Designing a nanobody against TnpV

The starting design is a 118-residue nanobody that sits against a largely helical face of the transposon-encoded protein TnpV from Eubacterium uniforme. All structures and binding outcomes here come from computational prediction, not measurement.

Target sequence: MGQVGKYGLLWLNYMKENHKERYRLLWRIGRLYKVACQVHEEAWEMLDEIMEKRLAKHLPEDPSSTMKMWRLREEAKQIGEEMVLRDVVYRSR

Starting nanobody: EVQLVESGGGLVQPGGSLRLSCAASDYTDSILAMGWYRQAPGKGREFVAAINLVDFIDYADSVKGRFTISRDNSKNTVYLQMNSLRAEDTAVYYCAALLLLRDIRRYWGQGTQVTVSS

Numbering runs sequentially along each chain, without an antibody scheme. The nanobody's CDR2 lies across the target's helices from Leu9 to Arg28, CDR1 meets target Trp27 and Tyr33, and CDR3 reaches Tyr33 and the N-terminal loop. Each variant mutates the nanobody and is compared with the parent sequence, the best design up to that point.

The first variant is Leu53Pro + Val54Ala + Phe56Leu, all in CDR2. Leu53 rests on target Leu9, Leu12 and Tyr33. Val54 touches target Leu12 and Asn13 and makes a backbone hydrogen bond to Lys16, while Phe56 lies against target Lys16, Tyr23, Arg24 and Trp27. Predicted affinity is lower, and no reliable pose emerges. Smaller side chains probably cover less of the helices, and proline may distort the loop.

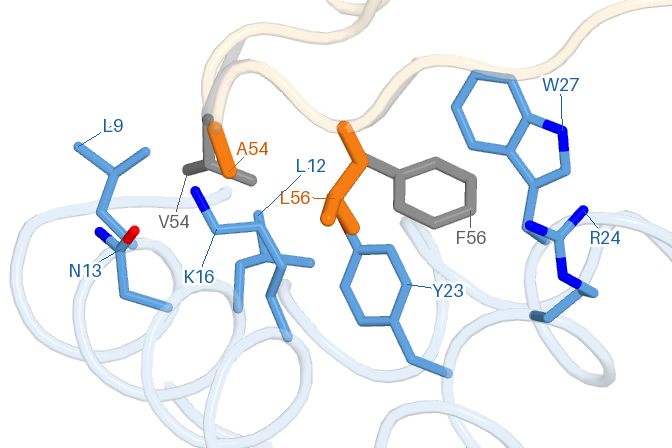
Phe56Leu and Val54Ala, overlaid on the parent's pose near target Leu12, Lys16, Tyr23 and Trp27, with old side chains gray, new ones orange and target residues blue. The close-ups each come from a single predicted structure, whose polar contacts are dashed; a bond that most other predictions lack is treated as absent in the text.

Asp55Asn + Phe56Lys changes an aspartate that grazes target Lys16, along with the aromatic ring next door. The predicted effect is negative. The binding mode is uncertain, but removing an acid and adding a base plausibly suits a surface bearing Lys16, Lys20 and Arg24 poorly.

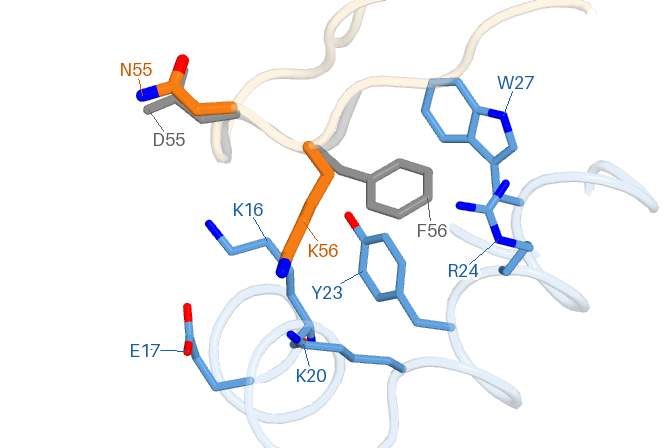
Phe56Lys and Asp55Asn, overlaid on the parent's pose beside target Lys16, Lys20, Tyr23 and Arg24.

In CDR3, Leu100Asn + Arg102Pro replaces a leucine lying on target Met1 and Gln3 and an arginine that only brushes Met1. The variant scores level with the parent sequence and is not kept. Its placement is unresolved, so the new contacts cannot be read.

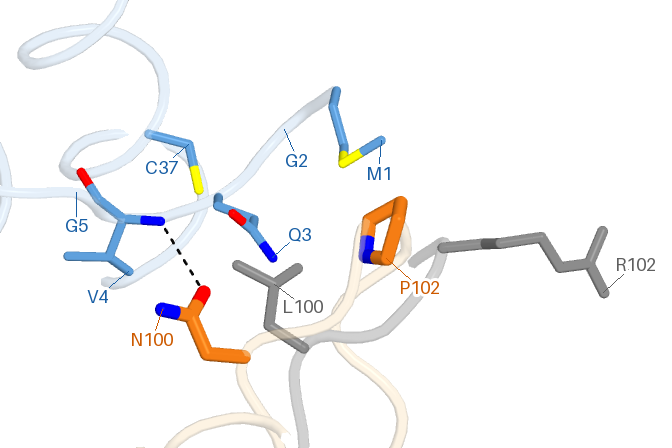
Leu100Asn and Arg102Pro near target Met1, Gln3 and Val4.

Leu32Gly + Asp58Leu + Arg102Lys touches all three CDRs. Leu32 leans on target Tyr33, Asp58 forms salt bridges with target Arg24 and Arg28, and Arg102 is peripheral. The combination is predicted to destabilize the complex, with no dependable pose. Leucine cannot pair with the arginines and glycine has no side chain to offer the tyrosine, so either loss could be responsible.

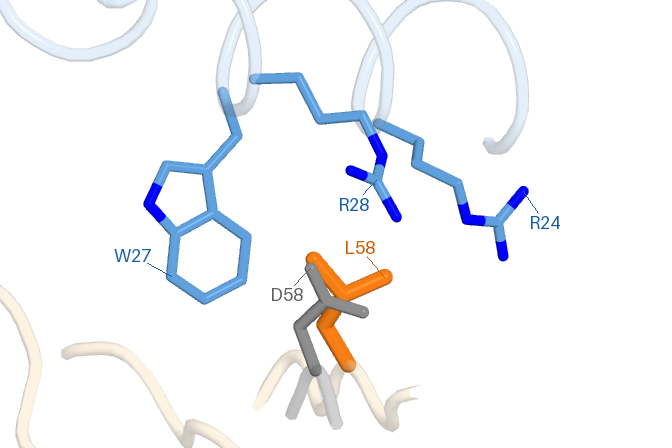
Asp58Leu beside target Arg24, Trp27 and Arg28.

Next comes Leu101Thr + Ile104Arg. Leu101 has no lasting contact with the target, whereas Ile104 sits against its Tyr33. This variant scores below the parent sequence. The model cannot place it with confidence, though an arginine could be unwelcome so near target Lys34.

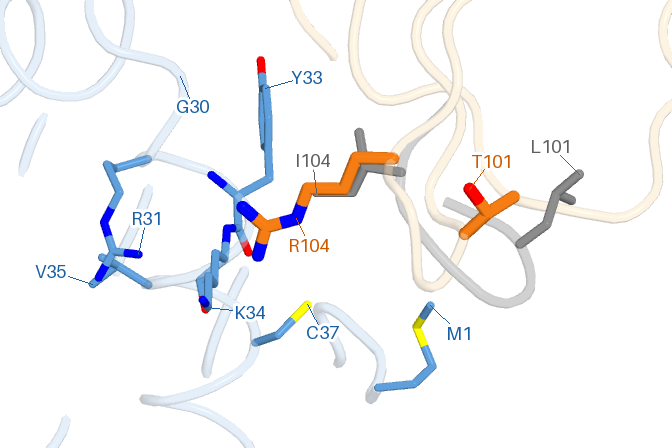
Ile104Arg and Leu101Thr, overlaid on the parent's pose near target Tyr33, Lys34 and Cys37.

Ala33Leu + Asn52Ser alters two residues that touch target Trp27, with Asn52 also hydrogen bonding to target Tyr23 and Tyr33. Predicted affinity is lower, and the geometry is again uncertain. Serine may be too short to reach both tyrosines, and leucine may crowd the space alanine occupies.

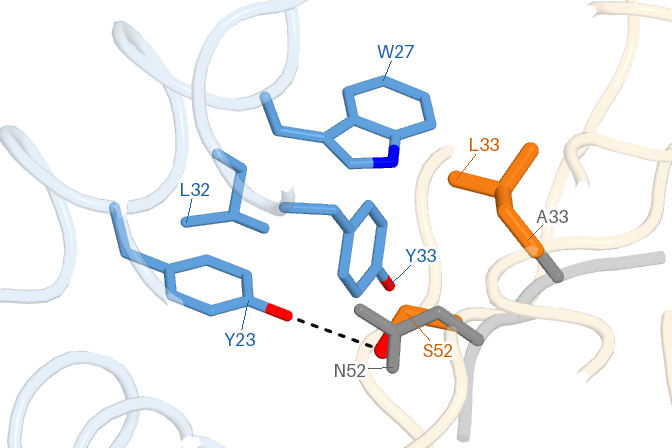
Asn52Ser and Ala33Leu among target Tyr23, Trp27 and Tyr33.

Leu32Thr + Ile104Val trims two side chains that meet target Tyr33. The predicted effect is negative. There is no trustworthy pose to inspect, but shorter residues would be expected to bury less of that ring.

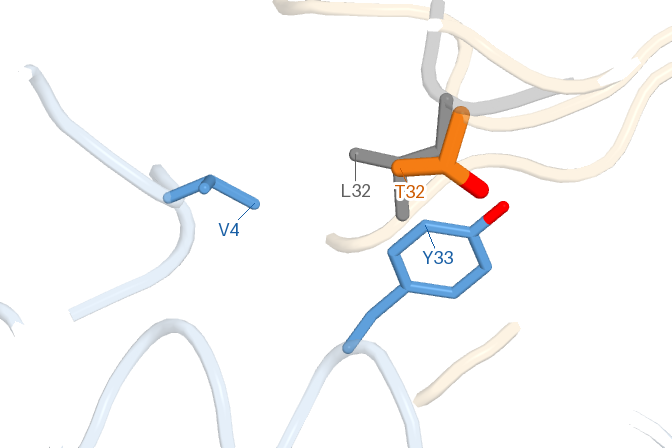
Leu32Thr next to target Val4 and Tyr33.

Asn52Asp + Leu100Asn changes the asparagine bonded to target Tyr23 and Tyr33 and the leucine on target Met1 and Gln3. Predicted affinity is far higher, and this becomes the parent sequence. Asp52 keeps both hydrogen bonds and now packs against Tyr33 in place of Trp27. Asn100 lies along target Gln3 and Val4, bonding to the Val4 backbone. Elsewhere, Phe56 gains target Lys20 and Leu53 loses target Leu12. A carboxylate is a strong acceptor for tyrosine hydroxyls, and an amide suits exposed loop backbone. Since Leu100Asn made no difference alongside Arg102Pro, Asp52 is the likelier driver, although neither mutation is tested alone.

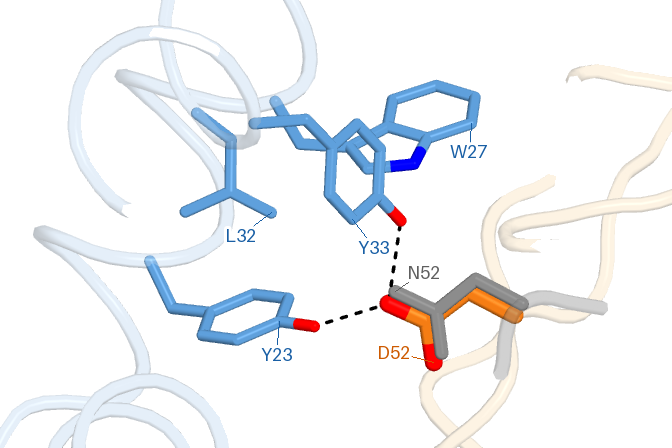
Asn52Asp with target Tyr23, Trp27 and Tyr33.

Asp52Asn + Tyr59Arg restores the amide between the two target tyrosines and replaces a residue that grazes target Arg28. The variant scores far below its parent, and its pose is unreliable. This fits a preference for aspartate at 52, but the new arginine could also be repelled by Arg28.

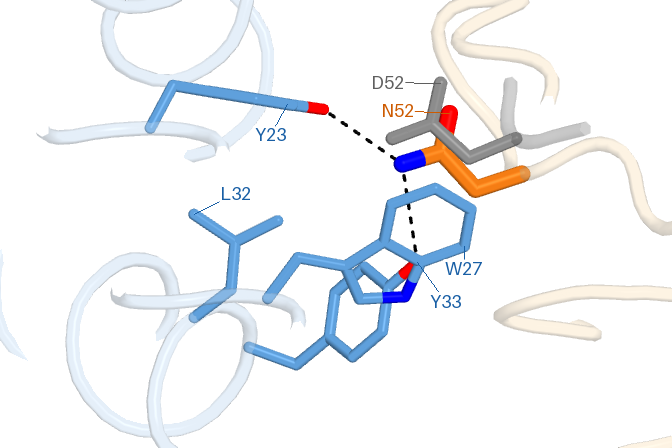
Asp52Asn with target Tyr23, Trp27 and Tyr33.

In Ala50Met + Leu53Ile + Arg102Pro, the outgoing alanine touches target Trp27, the leucine touches target Leu9, and the arginine skims target Met1 and Gln3. The set is predicted to stabilize the complex and is carried forward as the new parent sequence. Met50 and Ile53 keep the same partners, and Pro102 stays at the fringe. Asp58 now also packs against target Arg24, while Phe56 leaves Trp27. Methionine may cover the tryptophan more fully and proline may stiffen CDR3, but the contacts do not single out a cause.

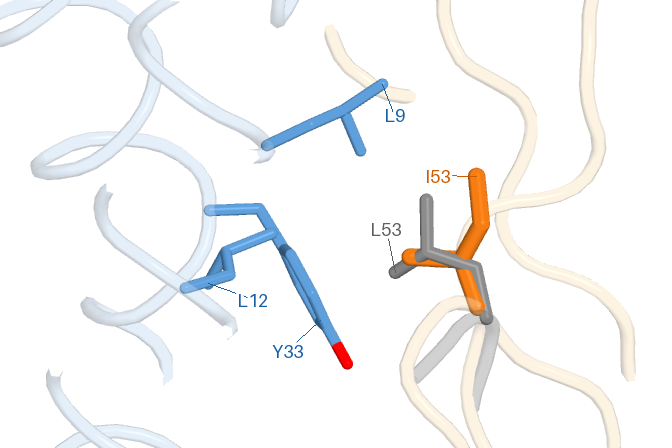
Leu53Ile near target Leu9, Leu12 and Tyr33.

Leu32Phe + Ala33Leu + Val54Met enlarges three side chains. In this parent, Leu32 contacts target Val4 and Tyr33, Ala33 just reaches Tyr33, and Val54 nestles among target Leu12, Asn13, Lys16 and Tyr23. The predicted effect is strongly negative, with no well-defined pose. Overcrowding is a reasonable guess, and Ala33Leu was also part of an earlier losing variant.

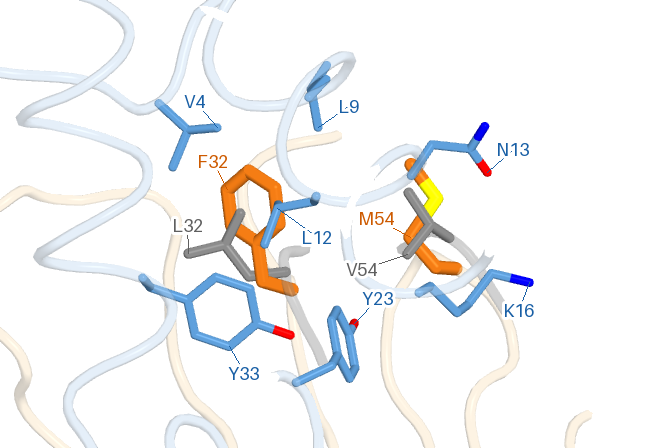
Val54Met and Leu32Phe with target Val4, Leu12, Lys16, Tyr23 and Tyr33.

Met50Ile + Val54Thr exchanges the methionine on target Trp27 and that same valine. Predicted affinity is essentially unchanged, so the parent stays. Ile50 still meets Trp27, and Phe56 regains it. Thr54 keeps most of valine's contacts and turns the one with target Tyr23 into a hydrogen bond. Threonine shares valine's branched shape, which may explain why it is tolerated when the alanine and methionine variants were not.

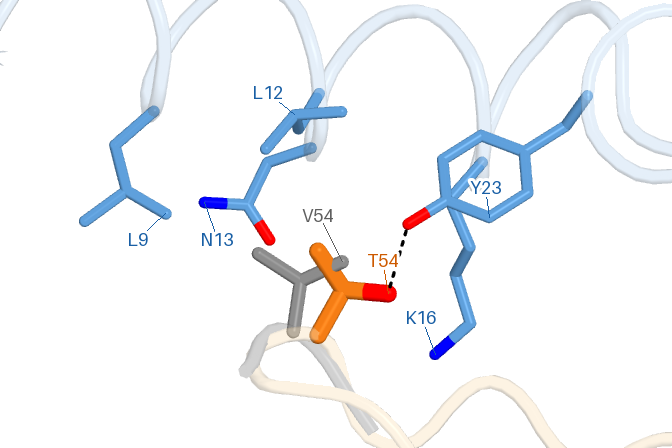
Val54Thr among target Leu12, Asn13, Lys16 and Tyr23.

Leu32Asp + Leu101Phe + Ile104Thr replaces the leucine on target Val4 and Tyr33, a leucine glancing off target Gln3, and the isoleucine on target Tyr33 and Cys37. It scores below the parent sequence. Phe101 finds target Lys34 and Cys37, but Asp32 keeps only Tyr33 and Thr104 loses steady contact. Asp29 also loses its hydrogen bond to target Gln3, and Asp58 lets go of target Trp27. The added phenylalanine apparently cannot repay the loss of nonpolar cover around Tyr33.

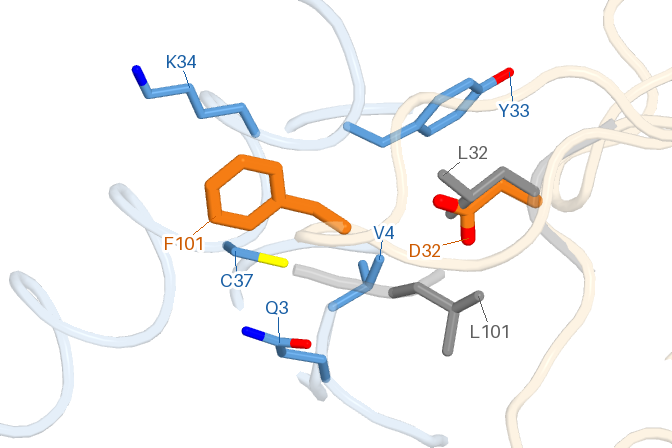
Leu101Phe and Leu32Asp near target Val4, Tyr33, Lys34 and Cys37, with the parent overlaid on the variant's pose.

Leu32Asp + Leu98Pro pairs the same CDR1 mutation with a change to the CDR3 leucine resting on target Tyr33. Predicted affinity is much lower. Neither new residue holds on to the target, and the same Asp29 and Asp58 contacts disappear. Tyr33 loses nonpolar neighbors from both loops, and proline may also disturb the base of CDR3.

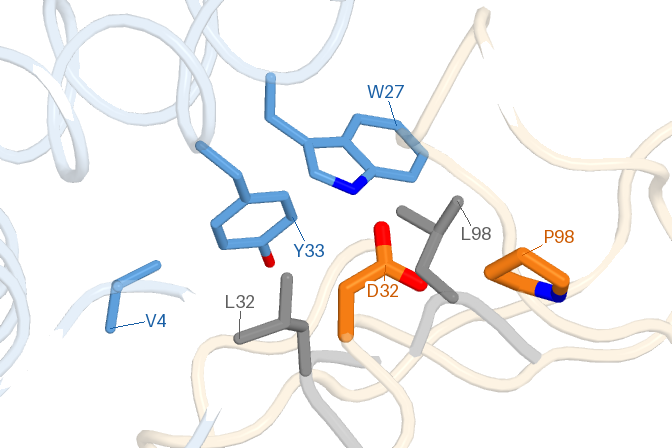
Leu32Asp and Leu98Pro with target Val4, Trp27 and Tyr33.

With Leu101Lys + Ile104Tyr, the residues replaced are again the leucine near target Gln3 and the isoleucine on target Tyr33 and Cys37. The predicted effect is neutral, and the parent is retained. Lys101 makes no steady contact, while Tyr104 keeps isoleucine's partners and adds target Met1 and Lys34. An aromatic ring seems an acceptable cover here, yet more contacts do not guarantee a better prediction.

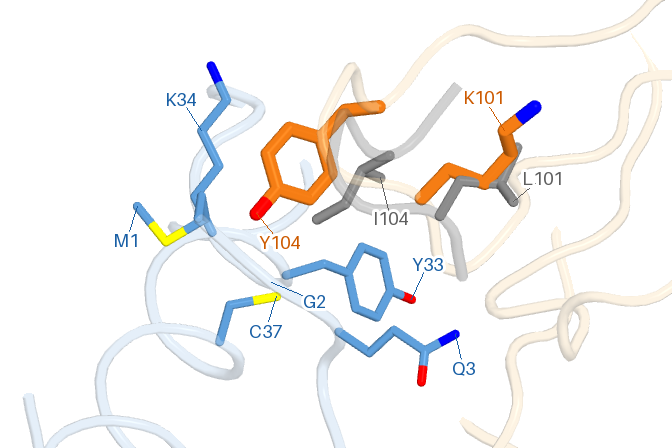
Ile104Tyr and Leu101Lys near target Met1, Tyr33, Lys34 and Cys37.

Asp29Gly + Phe56Val removes the CDR1 side chain bonded to target Gln3 and the ring spanning target Lys16, Lys20, Tyr23 and Arg24. This is predicted to destabilize the complex. Gly29 loses contact, and Val56 reaches target Trp27 but gives up Lys20 and Arg24. Framework Phe47 comes off Trp27, and Asp58 loses its hydrogen bond to Trp27 and its packing against Arg24. Valine is probably too small for this patch, though the missing bond to Gln3 may share the blame.

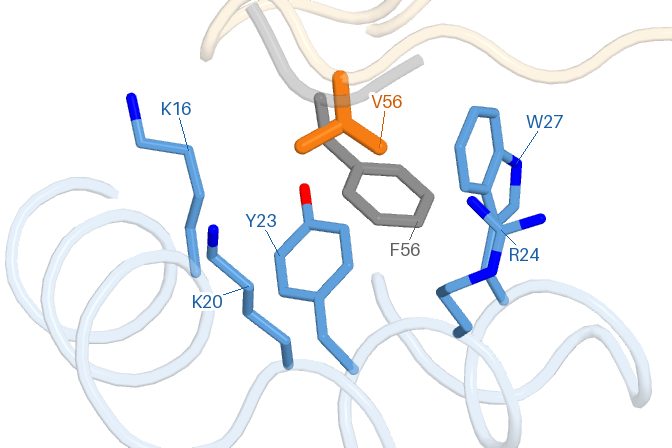
Phe56Val with target Lys16, Lys20, Tyr23, Arg24 and Trp27.

The best design overall carries Ala50Met + Asn52Asp + Leu53Ile + Leu100Asn + Arg102Pro. It scores far above the starting design, and its interface is modelled with confidence.

Final nanobody: EVQLVESGGGLVQPGGSLRLSCAASDYTDSILAMGWYRQAPGKGREFVAMIDIVDFIDYADSVKGRFTISRDNSKNTVYLQMNSLRAEDTAVYYCAALLNLPDIRRYWGQGTQVTVSS

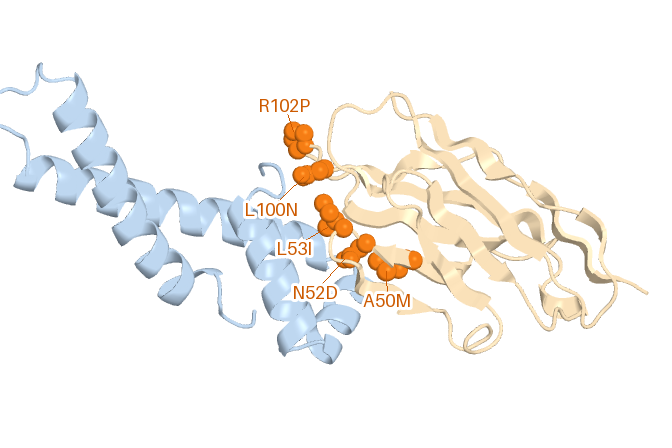
The whole final complex, with the target pale blue, the nanobody pale orange and side chains that differ from the start as orange spheres.

Because the mutations came in groups, preferences at single positions remain inferences. The predictions favor a CDR2 with aspartate at 52 to bond with target Tyr23 and Tyr33, and aspartate at 58 to pair with target Arg24 and Arg28. They favor phenylalanine at 56 across the target's lysine and arginine stems, valine or threonine at 54, isoleucine at 53 against target Leu9, and methionine or isoleucine at 50, joining Phe47 on target Trp27.

Target Tyr33 appears to want nonpolar cover from the nanobody's Leu32, Leu98 and an isoleucine or tyrosine at 104. The target's N-terminal loop takes hydrogen bonds from Asp29 and Asn100, while nanobody positions 101 and 102 are peripheral and seem more forgiving. The predictions argue against adding positive charge near the target's basic helical face, stripping or shrinking the side chains around Tyr33, forcing extra bulk into 32, 33 or 54, and placing proline at contact positions 53 or 98.